The starting design was a 75-residue minibinder that laid its four-stranded sheet and C-terminal tail against a bacterial NIPSNAP family protein.

Target: MIVEERVYTTVAGGVPRYLDAWNRLGRDVQIEHLGAPLGVFSCDVGDLNTLTFLWPYTSAGERADRRARLMNDPRFSAFRGAVRDLLVSQRNRILLPVQPLSEGNI

Starting design: SEAELTRRLVRLALRELERTIREALGGAPPERVYVLPDPSGVLVQAVFANGDQVFVFVDREGRVIPEVQLSPYDN

Folding the sequences together gives this model.
């Protein structure tokens, strides 16, 4: 099990606009190919104008296969085009769960 | 052995990473390269100063899946 953390920095006021476009154009196609995210977060204190997505995969191979299908889907290309001018930067991390996600115990 | 297989897959992944960088980005050197051994294979990631990223996954059979992410646009 791996989790990909994807963090996007938007222009000022860009988060609500990104989320509106995501809900209309990007969410369904992303979930179709990647599955449901563990969470999607905006930042209230700290690095404002950021969005964080947490994507679980059973393996690095599953991530590679699912992302390849997503990036070849023209619906996702349309979403990316719609939000291109909102994005300032992006960073990704691959996280390894230190406890099983399905147990819910911390 | 698993260690021997992992070393072979890392070598292949890094070769394919170099090839992908050359083809997609003109061969500029990355700022950082990360290697993640995984039960399914090996994932490598190059990160560039401008935020561009290139991933290469190599499975246990040697199948190669490259992915280019142009910052900030390839979300």

The binder's Asp38, Ser40, Leu43, Phe57 and Ile65 gathered around Ala60, Gly61 and Ala64 of a target helix, and its Glu67 paired with that helix's Arg63 and Arg67. The tail, Pro72 to Asn75, reached target residues including Tyr8, Arg80 and Leu87. All structures and binding effects here were model predictions, and experiments might show otherwise.

## Mutant 1: F55W+D74F

With F55W+D74F, the binder was predicted to bind the target more tightly. The larger Trp55 kept target Arg63 and added Asn92 and Ile94. Asp74 had met target Arg6, Met71 and, through a salt bridge, Arg80; Phe74 instead lay against Leu87, Ser89 and Gln90, its backbone bonding to Arg80. Either ring may have helped by burying more surface. This mutant became the incumbent, the best design so far and the basis for further replacements.

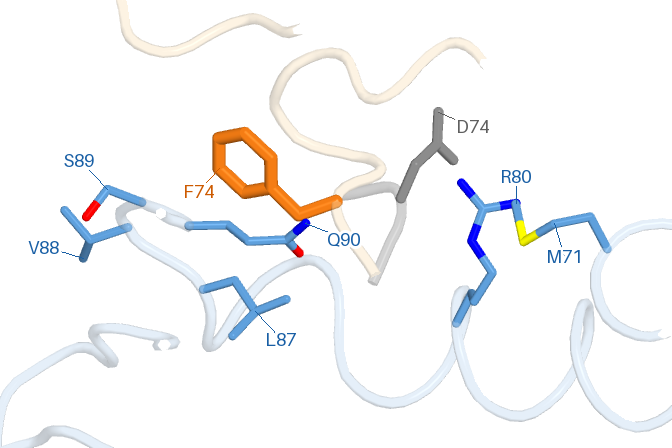
D74F near target Arg80, Leu87 and Gln90, with the old side chain gray, the new one orange and target residues blue. These views use one predicted model apiece and draw its polar contacts as dashes; a bond that most other predictions lack is treated as absent in the text.

## Mutant 2: E67S+F74L

For the E67S+F74L variant, predicted affinity declined sharply. Short, neutral Ser67 lost the salt bridges to target Arg63 and Arg67, while Leu74 kept target Ser89 and Gln90 but released Leu87 and Arg80. Both losses plausibly mattered.

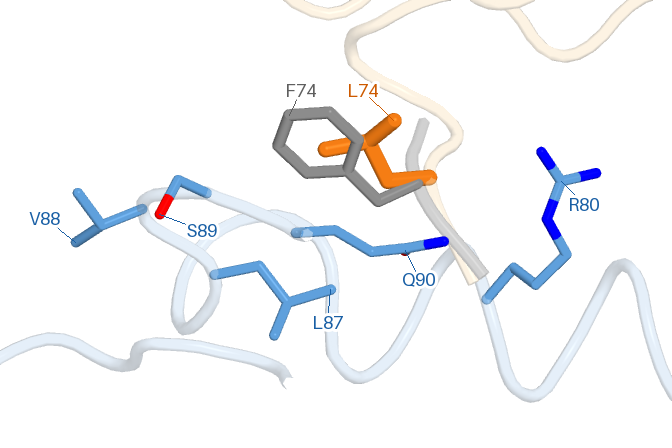
F74L beside target Arg80, Leu87, Ser89 and Gln90.

## Mutant 3: Q53E

The computed verdict on Q53E was improved binding. Like the glutamine, Glu53 touched and hydrogen-bonded to target Asn92, but it also bonded to that residue's backbone, as binder Gln45 now did. Securing this target strand apparently outweighed contacts lost by binder Trp55 and Gln69. Glu53 joined the incumbent.

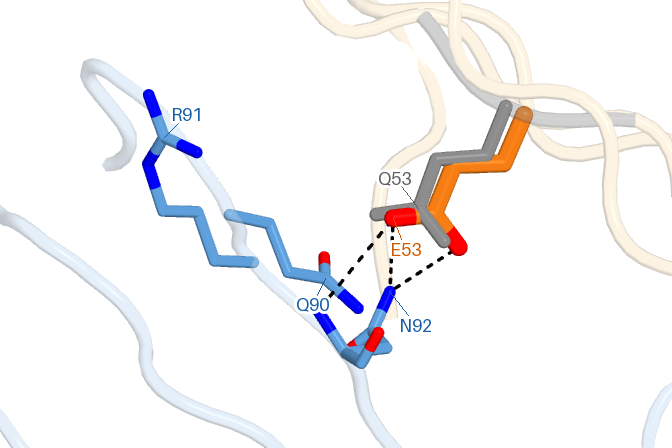
Q53E beside target Gln90, Arg91 and Asn92.

## Mutant 4: L36F+E67D

With L36F+E67D, the modelled binder held the target more tightly. Leu36 had touched target Ile94 and Leu96; Phe36 also covered Ile2 and Ala60, a broad ring suiting a nonpolar patch. Asp67 kept both salt bridges, though it no longer rested against target Arg67. Neither replacement was tested alone, and both were carried forward.

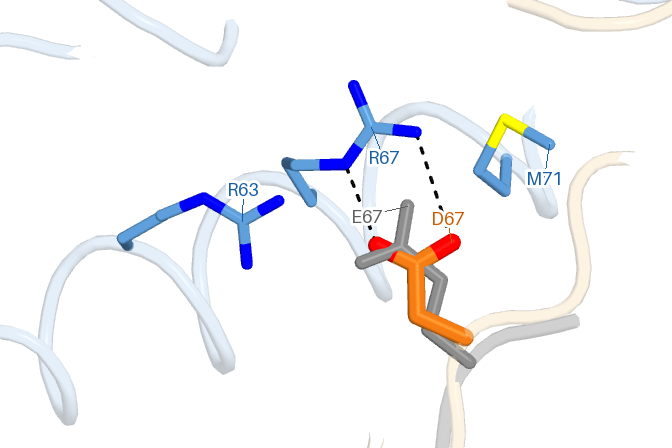
E67D beside target Arg63, Arg67 and Met71.

## Mutant 5: W55F+D67E

For the W55F+D67E variant, computed affinity declined relative to the incumbent. Phe55 kept target Arg63 but lost Ile94, while Glu67 retained the salt bridges and again leaned on target Arg67. The smaller ring may have been responsible, although the two reversions were not separated.

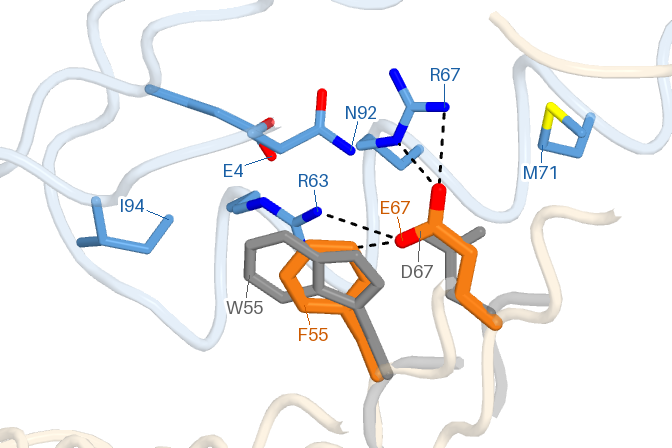
W55F+D67E near target Arg63, Arg67 and Ile94.

## Mutant 6: F57M+F74D

The predicted verdict on F57M+F74D was greatly reduced binding. Phe57 had covered target Ala60, Gly61 and Ala64, and Phe74 the target stretch from Leu87 to Gln90. Without those rings the binder could not be placed reliably, so its new contacts were unknown.

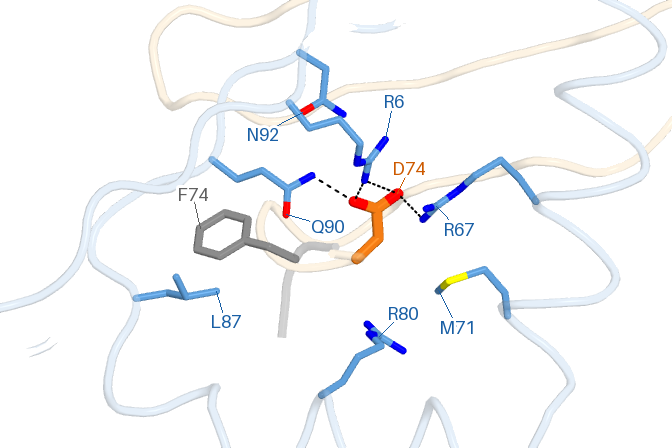
F74D with target Arg6, Arg80, Leu87 and Gln90.

## Mutant 7: N75D

With N75D, the binder was expected to bind far less tightly. Asn75 had hydrogen-bonded to target Tyr8 and Tyr18 and, through its backbone, to target Arg6, Arg67 and Gln90. Asp75 merely grazed target Arg84. Aspartate matches asparagine in size, so the added charge or the missing hydrogen-bond donor probably suited this pocket poorly.

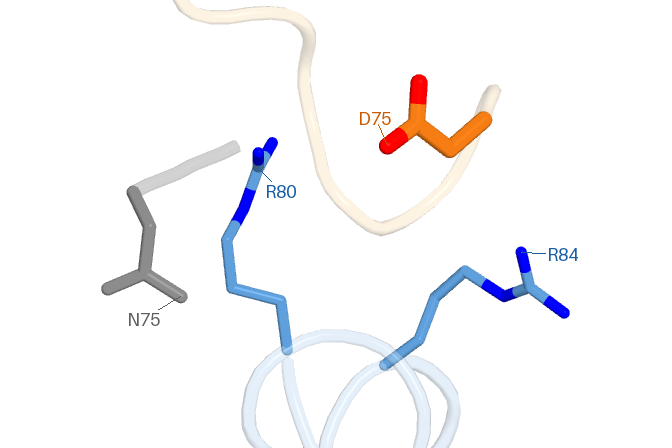
N75D near target Arg80 and Arg84, with the old binder overlaid on the new pose.

## Mutant 8: S40N+L43G

For the S40N+L43G variant, modelled affinity fell steeply. Ser40 had bonded to the backbone of target Gly61, and Leu43 had rested on target Ala60 and Ile94. Neither successor made a lasting contact. Glycine may have left a cavity and loosened the binder's strand, though its share of the loss was uncertain.

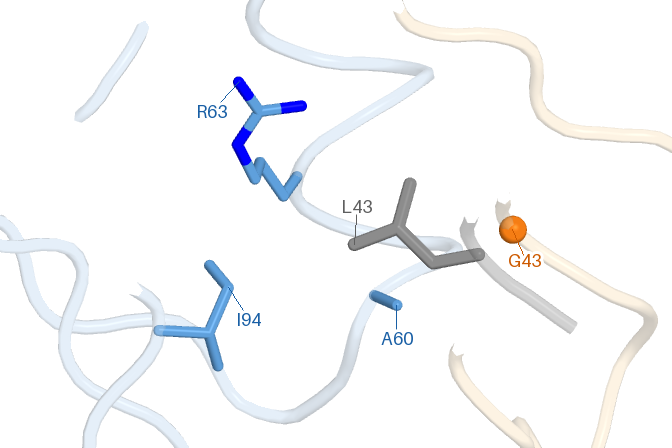
L43G beside target Ala60, Arg63 and Ile94.

## Mutant 9: L43V

The verdict on L43V was much weaker predicted binding. One carbon shorter than leucine, Val43 only brushed target Ala60 and missed Ile94. Nonpolar character alone seemed insufficient here: the side chain also needed reach.

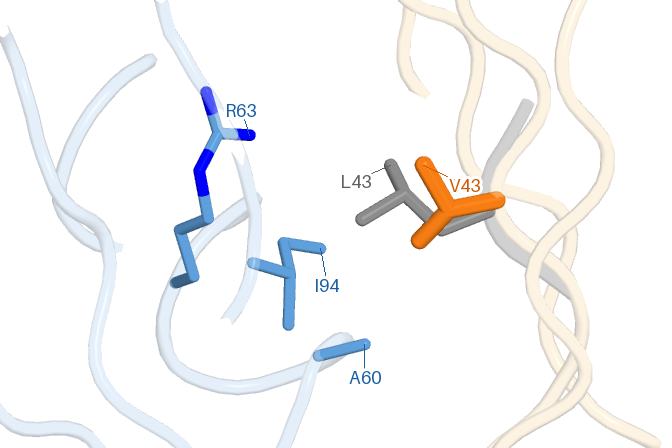
L43V beside target Ala60, Arg63 and Ile94.

## Mutant 10: E53R

With E53R, the binder was predicted to hold far less tightly. Arg53 still engaged target Asn92, but its bond to the target backbone moved to Gln90, and binder Gln45 lost its own bond to Asn92. The long, positive side chain apparently disrupted the network that glutamate had supported.

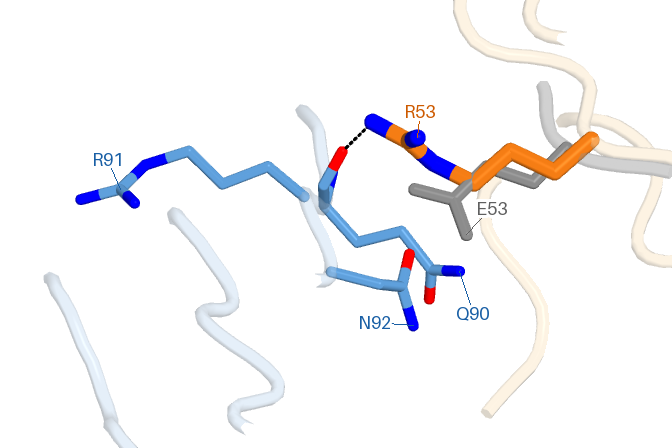
E53R beside target Gln90, Arg91 and Asn92.

## Mutant 11: F57L

For the F57L variant, predicted affinity dropped sharply, and no dependable bound arrangement emerged. Target Ala60, Gly61 and Ala64 have little side-chain bulk, so they probably offered a shallow surface that the flat ring of Phe57 covered better than branched leucine could.

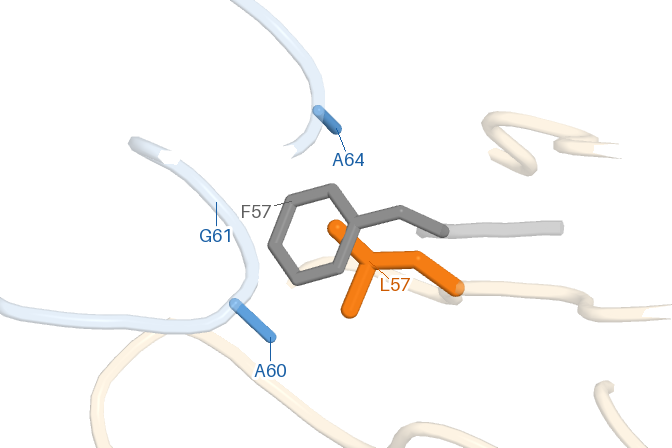
F57L with target Ala60, Gly61 and Ala64.

## Mutant 12: S40D+I65N

The modelled verdict on S40D+I65N was greatly reduced binding. Asp40 hydrogen-bonded to target Ser59 in place of Gly61, and Asn65 traded isoleucine's packing against target Ala64 for a bond to its backbone. Polar groups must shed water to bind, and these new bonds may not have repaid that cost.

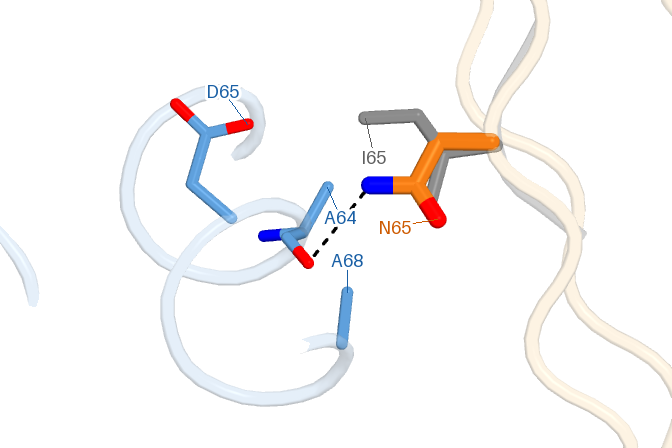
I65N beside target Ala64, Asp65 and Ala68.

## Mutant 13: F74T+N75M

With F74T+N75M, the computed complex held together far less tightly. Thr74 only skimmed target Arg6, Tyr8 and Gln90, while Met75 touched target Phe76 and made none of asparagine's hydrogen bonds. The tail seemed to have lost its nonpolar and polar anchors together.

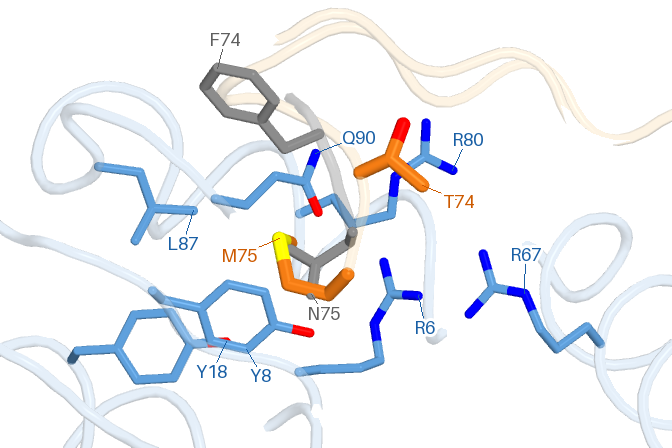
F74T+N75M near target Arg6, Tyr8, Tyr18 and Gln90.

## Mutant 14: F74L

For the F74L variant, expected affinity declined greatly. Leu74 gave up the ring's packing along the target and scarcely reached target Arg80 and Gln90. Binder Tyr73 also lost contacts with target Arg80, Gly81 and Arg84, suggesting that Phe74 helped position its neighbour.

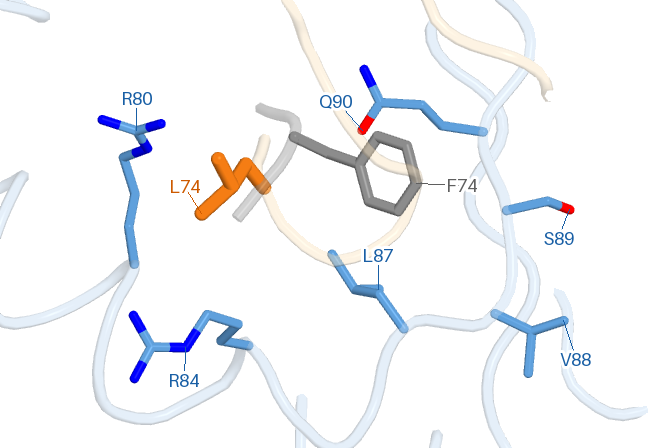
F74L beside target Arg80, Arg84, Leu87 and Gln90.

## Mutant 15: E53D+F57L

The computed verdict on E53D+F57L was much weaker binding. The placement was too uncertain to show whether the shorter Asp53 still reached target Asn92. F57L had already been damaging alone, so little could be concluded about aspartate.

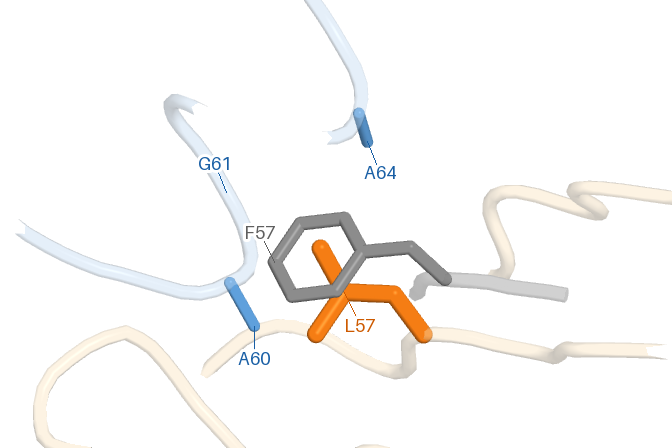
F57L with target Ala60, Gly61 and Ala64.

## Mutant 16: N75I

With N75I, the binder was predicted to bind less tightly. Ile75 stayed in the pocket, against target Tyr8, Tyr18, Phe76, Phe79 and Leu87, but of asparagine's hydrogen bonds it kept only the backbone one to target Arg67. Nonpolar packing perhaps compensated in part, making the loss milder than with aspartate.

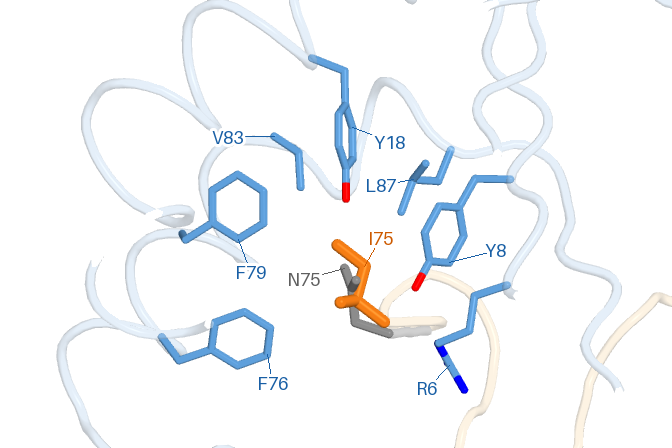
N75I among target Tyr8, Tyr18, Phe76 and Phe79.

## Mutant 17: F74D

For the F74D variant, computed affinity fell steeply. Asp74 recovered its original salt bridge to target Arg80 but surrendered the packing from Leu87 to Gln90. This isolated reversion suggested that the ring was worth more here than a charge pair.

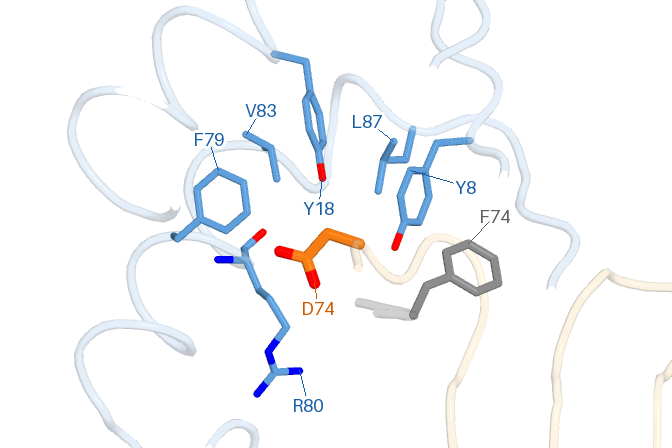
F74D near target Arg80 and Leu87, with the old binder overlaid on the new pose.

## Mutant 18: D67L+N75P

The predicted verdict on D67L+N75P was greatly reduced binding. Leu67 touched target Arg67 and Met71 but could form no salt bridges. Pro75 sat against target Tyr8, Phe76 and Phe79, without asparagine's bonds to the tyrosines. Together, the new nonpolar contacts apparently failed to make up for the polar ones.

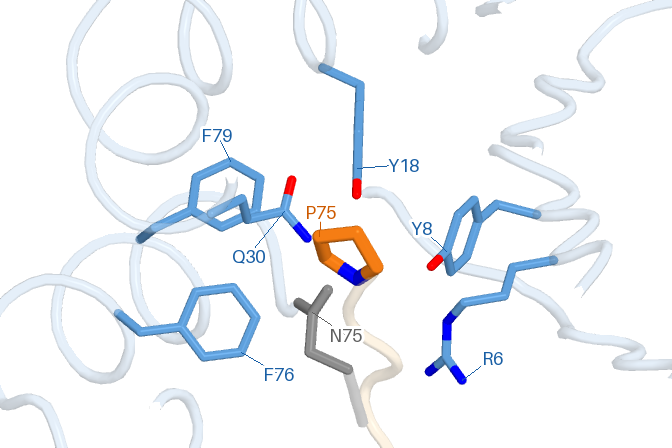
N75P near target Tyr8, Phe76 and Phe79, with the old binder overlaid on the new pose.

## Mutant 19: E31I+D38E

With E31I+D38E, the modelled binder bound far less tightly. Position 31 had no persistent target contact before or after, and Glu38 kept aspartate's packing and hydrogen bond with target Ala60. Binder Asn75 lost its bond to target Tyr8, but the contacts did not explain so large a decline.

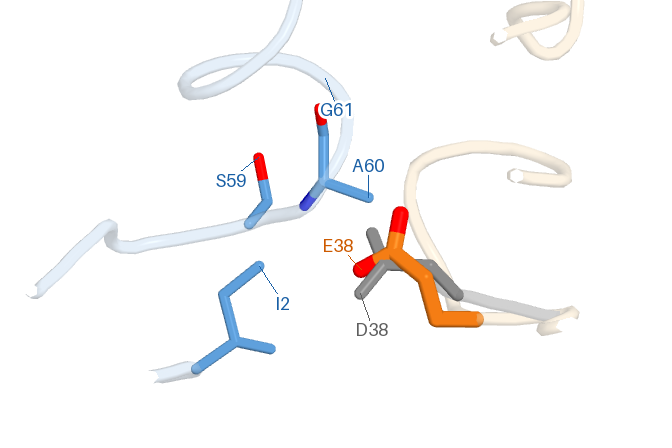
D38E beside target Ser59, Ala60 and Gly61.

## The final design and its lessons

The overall best was mutant 4, which carried L36F+Q53E+F55W+E67D+D74F and was predicted to bind far better than the starting design.

Final design: SEAELTRRLVRLALRELERTIREALGGAPPERVYVFPDPSGVLVQAVFANGDEVWVFVDREGRVIPDVQLSPYFN

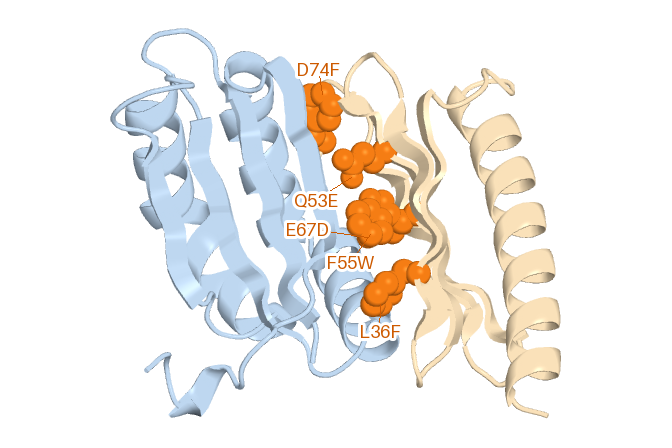
The final complex, with the target pale blue, the binder pale orange and side chains that differ from the start as orange spheres.

On the binder's sheet, the predictions favored large nonpolar side chains over the target surface around Ala60 and Ile94. Phe57 and Leu43 had the clearest support, while Phe36, Trp55 and Ile65 were tested only in paired replacements. Beside these, they favored Glu53 for hydrogen bonds to target Asn92 and, again on paired evidence, an acidic residue at binder position 67 facing target Arg63 and Arg67. The best design also retained Asp38 and Ser40, which bonded to the backbone at the start of the target helix.

In the binder's tail, the predictions favored aromatic Phe74 along target Leu87 to Gln90, and the neutral amide of Asn75 bonding to target Tyr8 and Tyr18. They argued against shortening binder residue 43, removing the rings at 57 or 74, placing arginine at 53, or exchanging the amide at 75 for an acidic or nonpolar side chain.